# Nanobody variants against peptidyl-tRNA hydrolase

Target, peptidyl-tRNA hydrolase: MKQVIVMRADLNMGRGKIAAQACHGSLGSFKKADIRKIKEWEFEGEKKVVLKANSLQELFEIFELVKAADLPNYLVRDAGHTEIPSSTVTCLGIGPDDDEKIDKITQDLKLLK

Starting nanobody: EVQLLESGGGEVQPGGSLRLSCAASGFTFSDQLMSWYRQAPGKQREWVSTIFDDGEKLYAESVKGRFTISRDNAKNTLYLQMSSLRAEDTAVYYCATEIYRRGGDYYYVDKEYWGQGTLVTVKP

Folding the sequences together gives this model.
């Protein structure tokens, strides 16, 4: 079992912003996951992997594939200084779910460093 | 209540063009991203295109350069202009929206809504 967070690396977010946005993705995706898979993931130590996407198009393609695979997911958009939604998608939370199901979609993405 | 009503489907020859419309009601149309999906018989539903509230447009690779998504916020209407149609474009096309909720300093998708679909048939 693992959870994956896909971050928008092209946005040049500061470290604190990356951390906060990733927490939103992680928590939101967790709340949508199957309880039995959550319990197994928690027992195994709550493995999280943070990957990067280099564009909105790349992240959105992952998001649509994750939805088509019926995986728990959570798309995060930055509210910034505005009260309305913006086009600034910052990250995508995926899982927790089976490693193999998530890997099929995310295997070509690199780690965020 | 949220309602999405697609129209403009029909039969067309290969290489032809067709324009789909989606009339939206029950939400603030200008605040939401809008998407097109399609489902061919016996296949999984496939993402086609998305237009964001700020006008940014994304396309699946299979339709890039042939389809154009657009919106008219004054008419609460989403459009899909399809050109250079092929037999593999035959599907039921669905309009969809995601309703966002504010969670402090971010927005998240709360719920998705779907239309009933409009059939596009590209003759062999």
């Amino acid at each position: 079992m693992k959870q994956v967070i896909v971050m928008r690396a092209d946005l040049n977010m500061g470290r604190g912003k990356i951390a906060a946005q990733a927490c939103h993705g992680s928590l939101g995706s967790f709340k949508k996951a199957d309880i039995r898979k959550i319990k197994e993931w928690e027992f195994e130590g709550e493995k999280k992997v943070v990957l990067k996407a280099n564009s909105l198009q790349e992240l959105f393609e992952i998001f649509e594939l994750v939805k088509a695979a019926d995986l728990p997911n959570y798309l995060v958009r930055d509210a910034g200084h505005t009260e309305i939604p913006s086009s600034t998608v910052t990250c995508l939370g995926i899982g927790p779910d089976d490693d193999e199901k998530i890997d099929k979609i995310t295997q070509d993405l690199k780690l965020l460093k | 209540e949220v309602q999405l009503l697609e129209s403009g489907g029909g039969e067309v020859q290969p290489g032809g063009s067709l324009r789909l419309s989606c009339a939206a009601s029950g939400f603030t149309f200008s605040d939401q991203l809008m998407s097109w999906y399609r489902q061919a018989p016996g296949k999984q539903r496939e993402w086609v295109s998305t237009i964001f509230d700020d006008g940014e447009k994304l396309y699946a690779e299979s339709v890039k350069g042939r389809f154009t998504i657009s919106r008219d916020n004054a008419k609460n209407t989403l459009y899909l202009q399809m050109s250079s149609l092929r037999a593999e474009d035959t599907a039921v096309y669905y309009c969809a929206t995601e309703i966002y909720r504010r969670g402090g300093d971010y927005y998240y998708v709360d719920k998705e809504y779907w239309g009933q679909g409009t059939l596009v048939t590209v003759k062999p």

The site spanned a target helix carrying Leu56, Gln57, Phe60, Glu64 and Lys67, a strand running from Tyr74 to Asp78, and nearby residues including His24 and Ala79. The binder's CDR2 and framework covered the helix, while its CDR3 lay along the strand and also reached target Lys67. Residues are numbered sequentially along each chain, not by an antibody scheme.

All structures and effects on binding were computed rather than measured, so they are plausible estimates at best. Each mutant was made from, and compared with, the best design so far, called the baseline.

## 1. Asp53→Tyr and Leu58→Asp

As a result of Asp53→Tyr and Leu58→Asp in CDR2, much predicted affinity was lost. Binder Asp53 had formed a salt bridge with target Arg77, and binder Leu58 had rested against target Leu56, Gln57 and Phe60. The mutant could not be placed reliably. A charge on that largely hydrophobic patch was a plausible cause, although the swaps were not separated.

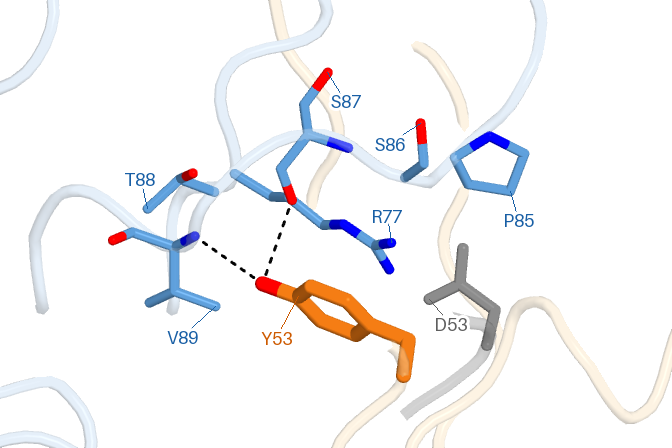
Asp53→Tyr, with the old side chain in gray, the new one in orange and target residues, including Arg77 and Pro85, in blue. Each close-up shows one of several predicted models, with close polar atoms joined by dashes; some don't hold up in repeat predictions, and the text doesn't count them.

## 2. Asp53→Met

According to the prediction, Asp53→Met made the binder better at holding the target. The salt bridge to target Arg77 gave way to nonpolar contact with Pro85. Binder Asp54 also reached target Pro85 and hydrogen-bonded to the Ser86 backbone, and binder Phe52 met Ser86, while binder Glu56 left target Leu56. A closer fit to this target loop may have helped in this background. The mutant became the baseline.

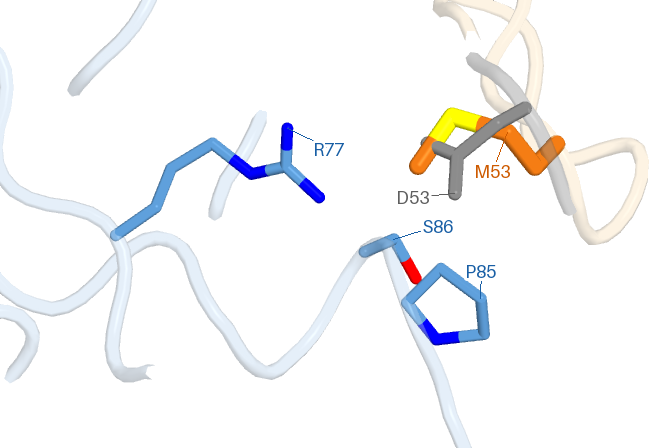
Asp53→Met beside target Arg77, Pro85 and Ser86.

## 3. Asp105→Ser and Tyr106→Asp

When it came to Asp105→Ser and Tyr106→Asp in CDR3, predicted binding got far worse. Binder Asp105 had hydrogen-bonded to target His24 and, backbone to backbone, to Ala79. Binder Tyr106 had lain against target His24 and Tyr74. No dependable pose emerged. Trading a broad ring for a small carboxylate may have removed important packing, but either swap could have contributed.

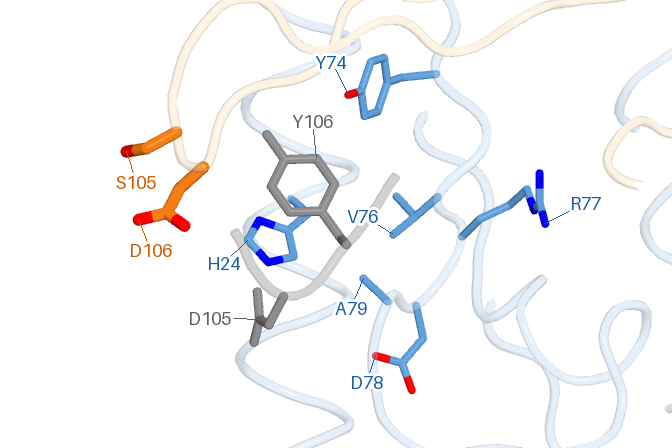
Asp105→Ser and Tyr106→Asp laid onto the earlier design's pose, near target His24, Tyr74, Val76 and Ala79.

## 4. Tyr108→Trp

With Tyr108→Trp in CDR3, modelled affinity was lost. The larger ring still met target Tyr74, and binder Tyr107 gained contact with target Ser87. However, binder Phe52, Met53 and Asp54 lost their packing against target Pro85 and Ser86. The cost may therefore have arisen in CDR2, away from the swap itself.

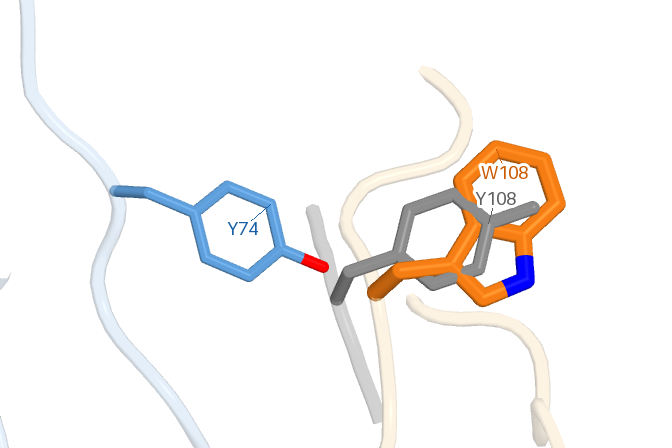
Tyr108→Trp next to target Tyr74.

## 5. Asp105→Asn

Asp105→Asn was predicted to make the binder worse at holding the target. The neutral amide lost the hydrogen bond to target His24 and touched His81, while the backbone bond to Ala79 survived. The binder's CDR2 again lost its packing against target Pro85 and Ser86, so the decline could not be pinned on the missing His24 bond.

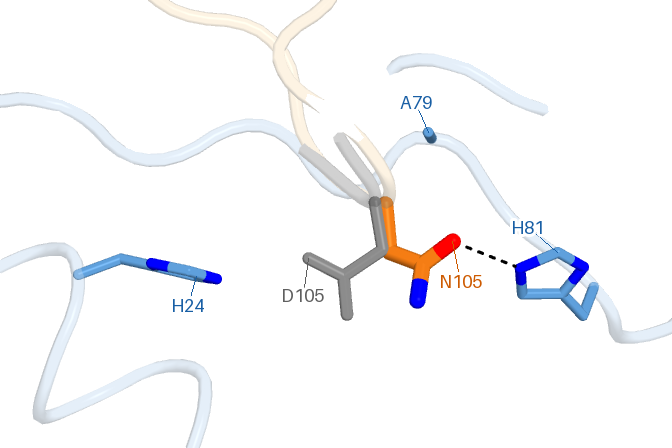
Asp105→Asn among target His24, Ala79 and His81.

## 6. Phe52→Trp and Tyr108→Leu

For Phe52→Trp in CDR2 together with Tyr108→Leu, computed binding got worse. Binder Trp52 kept target Leu56, Phe60 and Val89 but not Ser86, and binder Leu108 still met target Tyr74. Binder Met53 and Asp54 lost their hold on the target's Pro85 loop. New contacts, from binder Lys64 to target Glu61 and from binder Tyr107 to target Tyr74 and Ser87, did not compensate. The bulkier indole may have displaced CDR2, though its effect was not isolated.

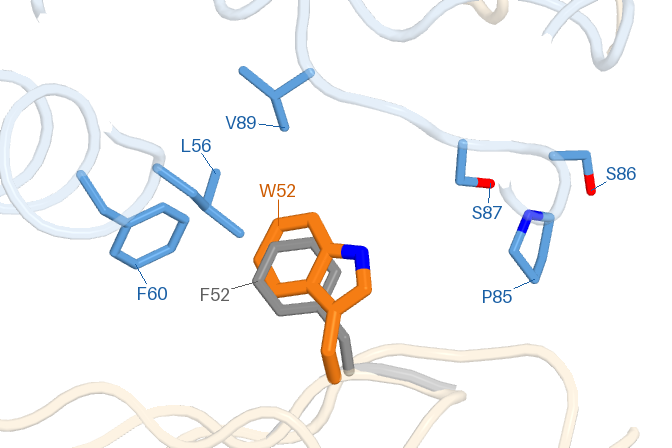
Phe52→Trp with target Leu56, Phe60, Ser86 and Val89.

## 7. Tyr107→Asn

As a result of Tyr107→Asn in CDR3, expected affinity fell. The backbone hydrogen bond to target Arg77 remained, but where the ring had covered target Arg77, Asp78 and Ala79, asparagine reached only Ala79. CDR2 packing against target Pro85 and Ser86 also went, although binder Glu56 regained target Leu56. The ring probably supplied surface that a short polar side chain could not.

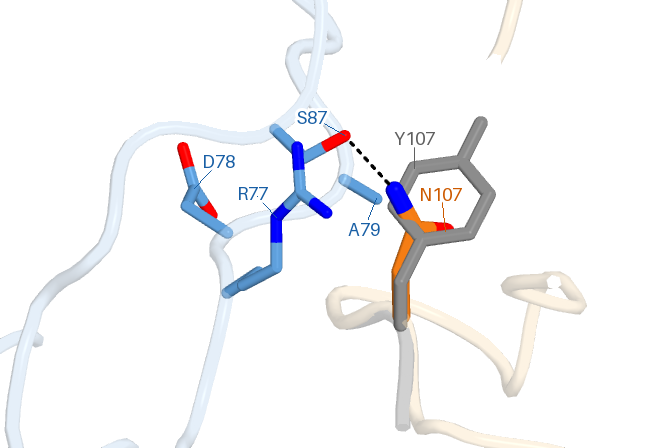
Tyr107→Asn alongside target Arg77, Asp78 and Ala79.

## 8. Asp31→Asn and Glu98→Leu

According to the prediction, Asp31→Asn and Glu98→Leu improved the binder's hold. Binder position 31, in CDR1, had no lasting target contact before or after. In CDR3, position 98 exchanged a salt bridge with target Lys67 for contact with Phe63 on the same helix. Leucine plausibly suited that aromatic neighbour better than a carboxylate did, but neither swap was tested alone. Both were carried into the new baseline.

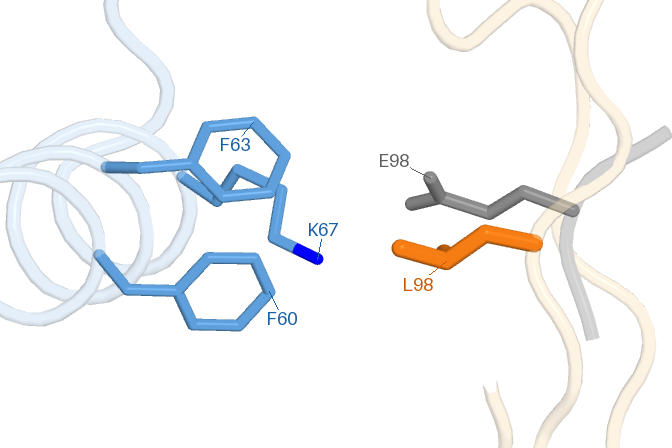
Glu98→Leu near target Phe60, Phe63 and Lys67.

## 9. Tyr108→Phe

When it came to Tyr108→Phe, predicted binding stayed about where it was. Either ring leaned against target Tyr74, suggesting that the binder's hydroxyl added little there. The baseline kept tyrosine.

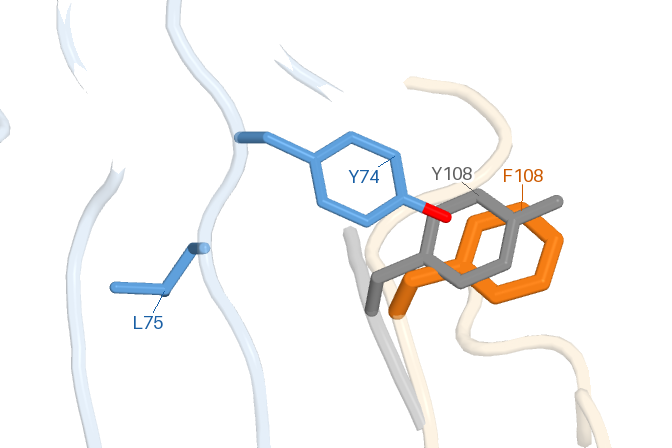
Tyr108→Phe beside target Tyr74 and Leu75.

## 10. Asp105→Thr

With Asp105→Thr, computed affinity was essentially neither gained nor lost. Threonine kept the backbone bond to target Ala79 and gave up the hydrogen bond to His24, which thus appeared dispensable. Asparagine had lost the same bond and fared worse, but on a different baseline. Aspartate stayed.

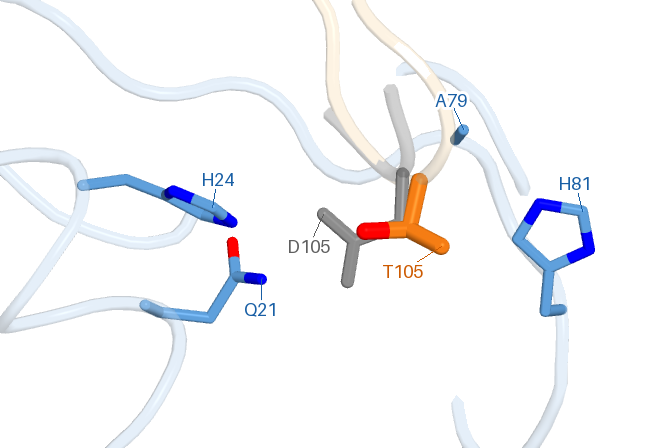
Asp105→Thr with target Gln21, His24, Ala79 and His81.

## 11. Phe52→Lys

In the prediction, Phe52→Lys made the binder far worse at holding the target. The phenyl ring had sat among target Leu56, Phe60 and Val89, whereas lysine touched only Leu56. A flexible, charged chain probably filled this hydrophobic patch poorly and was costly to withdraw from water.

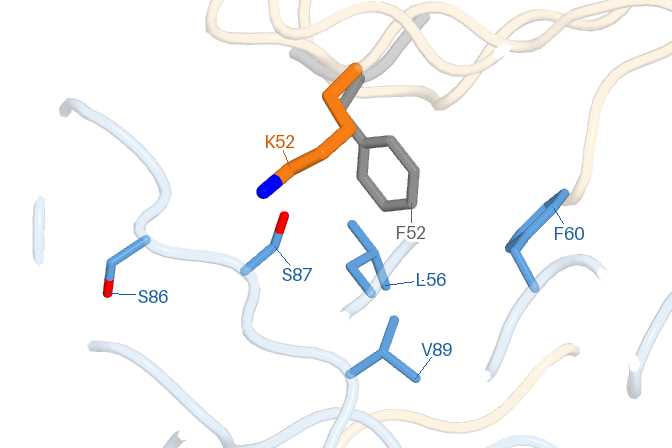
Phe52→Lys near target Leu56, Phe60 and Val89.

## 12. Tyr108→Trp

As for Tyr108→Trp on the current baseline, modelled binding hardly moved. Tryptophan only grazed target Tyr74, which binder Val109 now contacted. Binder Asp105 lost its bond to target His24, and binder Tyr106 left target Val76. The same swap had hurt in mutant 4, so its effect seemed to depend on the surrounding sequence. It was not kept.

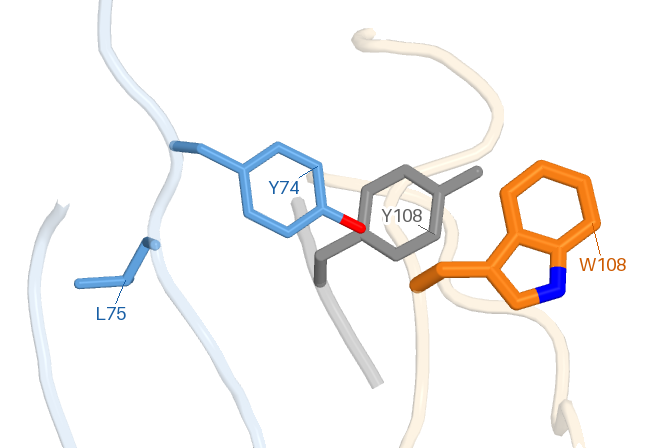
Tyr108→Trp beside target Tyr74 and Leu75.

## 13. Met53→Asp and Lys57→Ile

After Met53→Asp and Lys57→Ile in CDR2, predicted affinity was about unchanged. In this baseline, binder Met53 lay against target Arg77 rather than Pro85, and aspartate restored the salt bridge to that arginine. Binder position 57 made no persistent contact in either form. Methionine's earlier advantage may have depended on context, or the second swap may have offset its loss. Neither swap was kept.

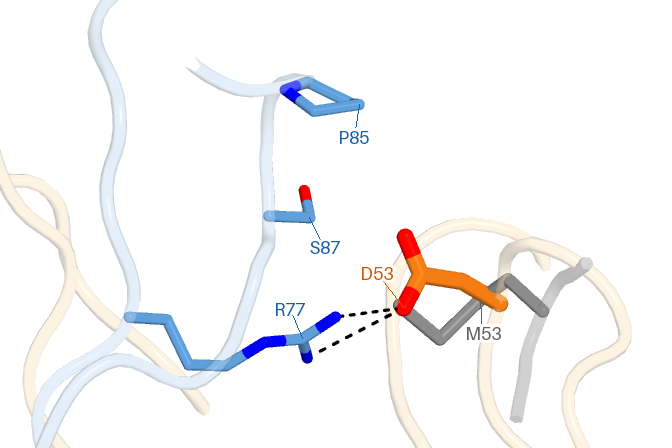
Met53→Asp with target Arg77, Pro85 and Ser87.

## 14. Asp54→Leu

According to the prediction, Asp54→Leu in CDR2 left the binder about as good at holding the target. Binder Asp54 had no stable partner in this baseline, and leucine merely brushed target Pro85 and Ser86, probably burying too little surface to matter. The baseline stood.

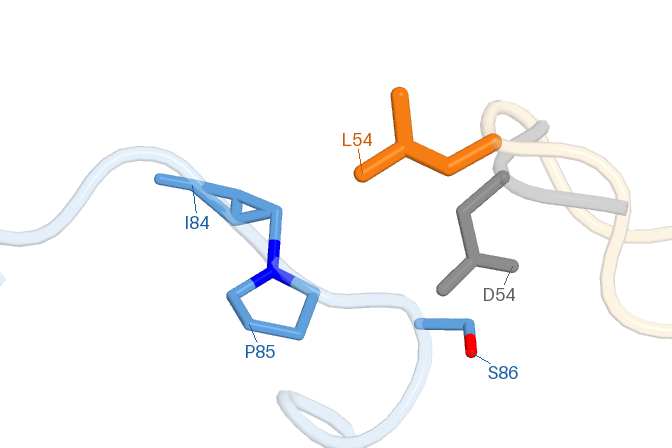
Asp54→Leu next to target Ile84, Pro85 and Ser86.

## 15. Leu58→His

When it came to Leu58→His, computed binding got far worse. Leucine had fitted against target Leu56, Gln57 and Phe60, and with histidine no trustworthy placement was found. Together with mutant 1, this suggested that the helix face tolerated polar side chains poorly at this position.

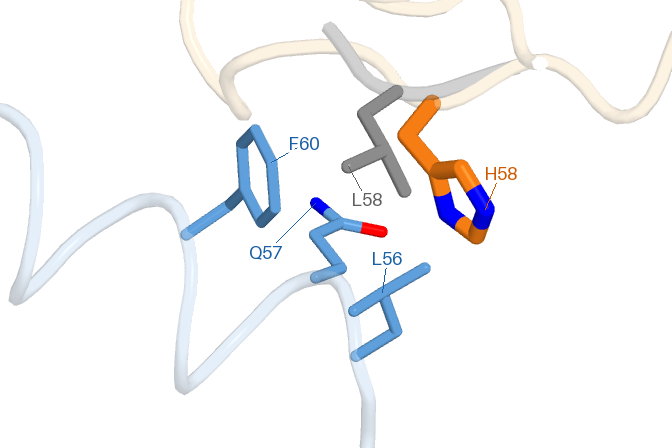
Leu58→His with target Leu56, Gln57 and Phe60.

## 16. Tyr100→Phe

As a result of Tyr100→Phe in CDR3, much predicted affinity was gained. The ring kept its contact with target Arg77 and added Leu75, while binder Leu33 in CDR1 came against target Phe60. Removing the hydroxyl probably let the ring settle into nonpolar surroundings without burying a polar group. The mutant became the baseline.

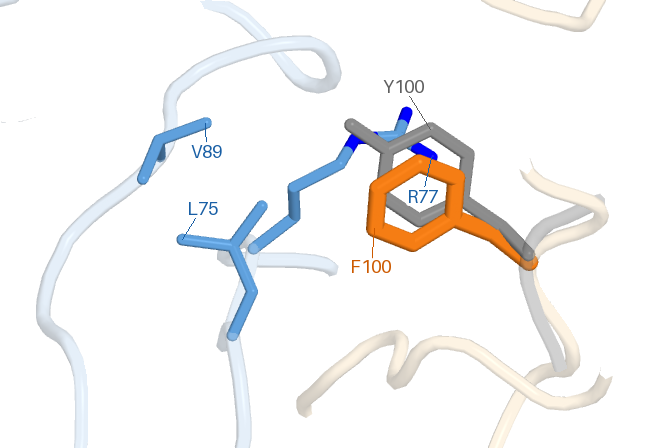
Tyr100→Phe among target Leu75, Arg77 and Val89.

## The resulting design

Mutant 16 was the best overall and was predicted to bind far better than the start. It carried Asp31→Asn, Asp53→Met, Glu98→Leu and Tyr100→Phe.

Final nanobody: EVQLLESGGGEVQPGGSLRLSCAASGFTFSNQLMSWYRQAPGKQREWVSTIFMDGEKLYAESVKGRFTISRDNAKNTLYLQMSSLRAEDTAVYYCATLIFRRGGDYYYVDKEYWGQGTLVTVKP

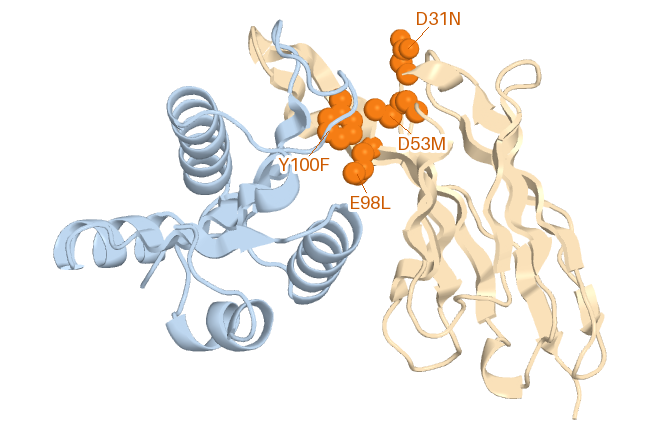
The whole final complex, with the target in pale blue, the binder in pale orange and side chains that differ from the start as orange spheres.

## What the target wanted from a binder

The predictions favored hydrophobic cover over the target's helix and neighbouring strand: binder Phe52 and Leu58 against target Leu56 and Phe60, and a ring without a hydroxyl at binder position 100 against target Leu75 and Arg77. Binder Leu98 against target Phe63 fitted this pattern, although it arrived with another swap.

Along the strand, the favored design paired the backbone of binder positions 105 and 107 with target Ala79 and Arg77. Tyrosine was preferred to asparagine at 107, and a ring probably mattered at 106. Binder Tyr37, Trp47 and Glu112 contacted target Glu64 or Lys67 in both the starting and final designs, but were never varied. Binder positions 53, 54, 105 and 108 allowed some latitude, in several cases apparently depending on the background.

The predictions argued most strongly against charged or polar side chains at binder positions 52 and 58. They gave little reason to preserve the salt bridges at binder positions 53 and 98 at the expense of well-fitted nonpolar contact.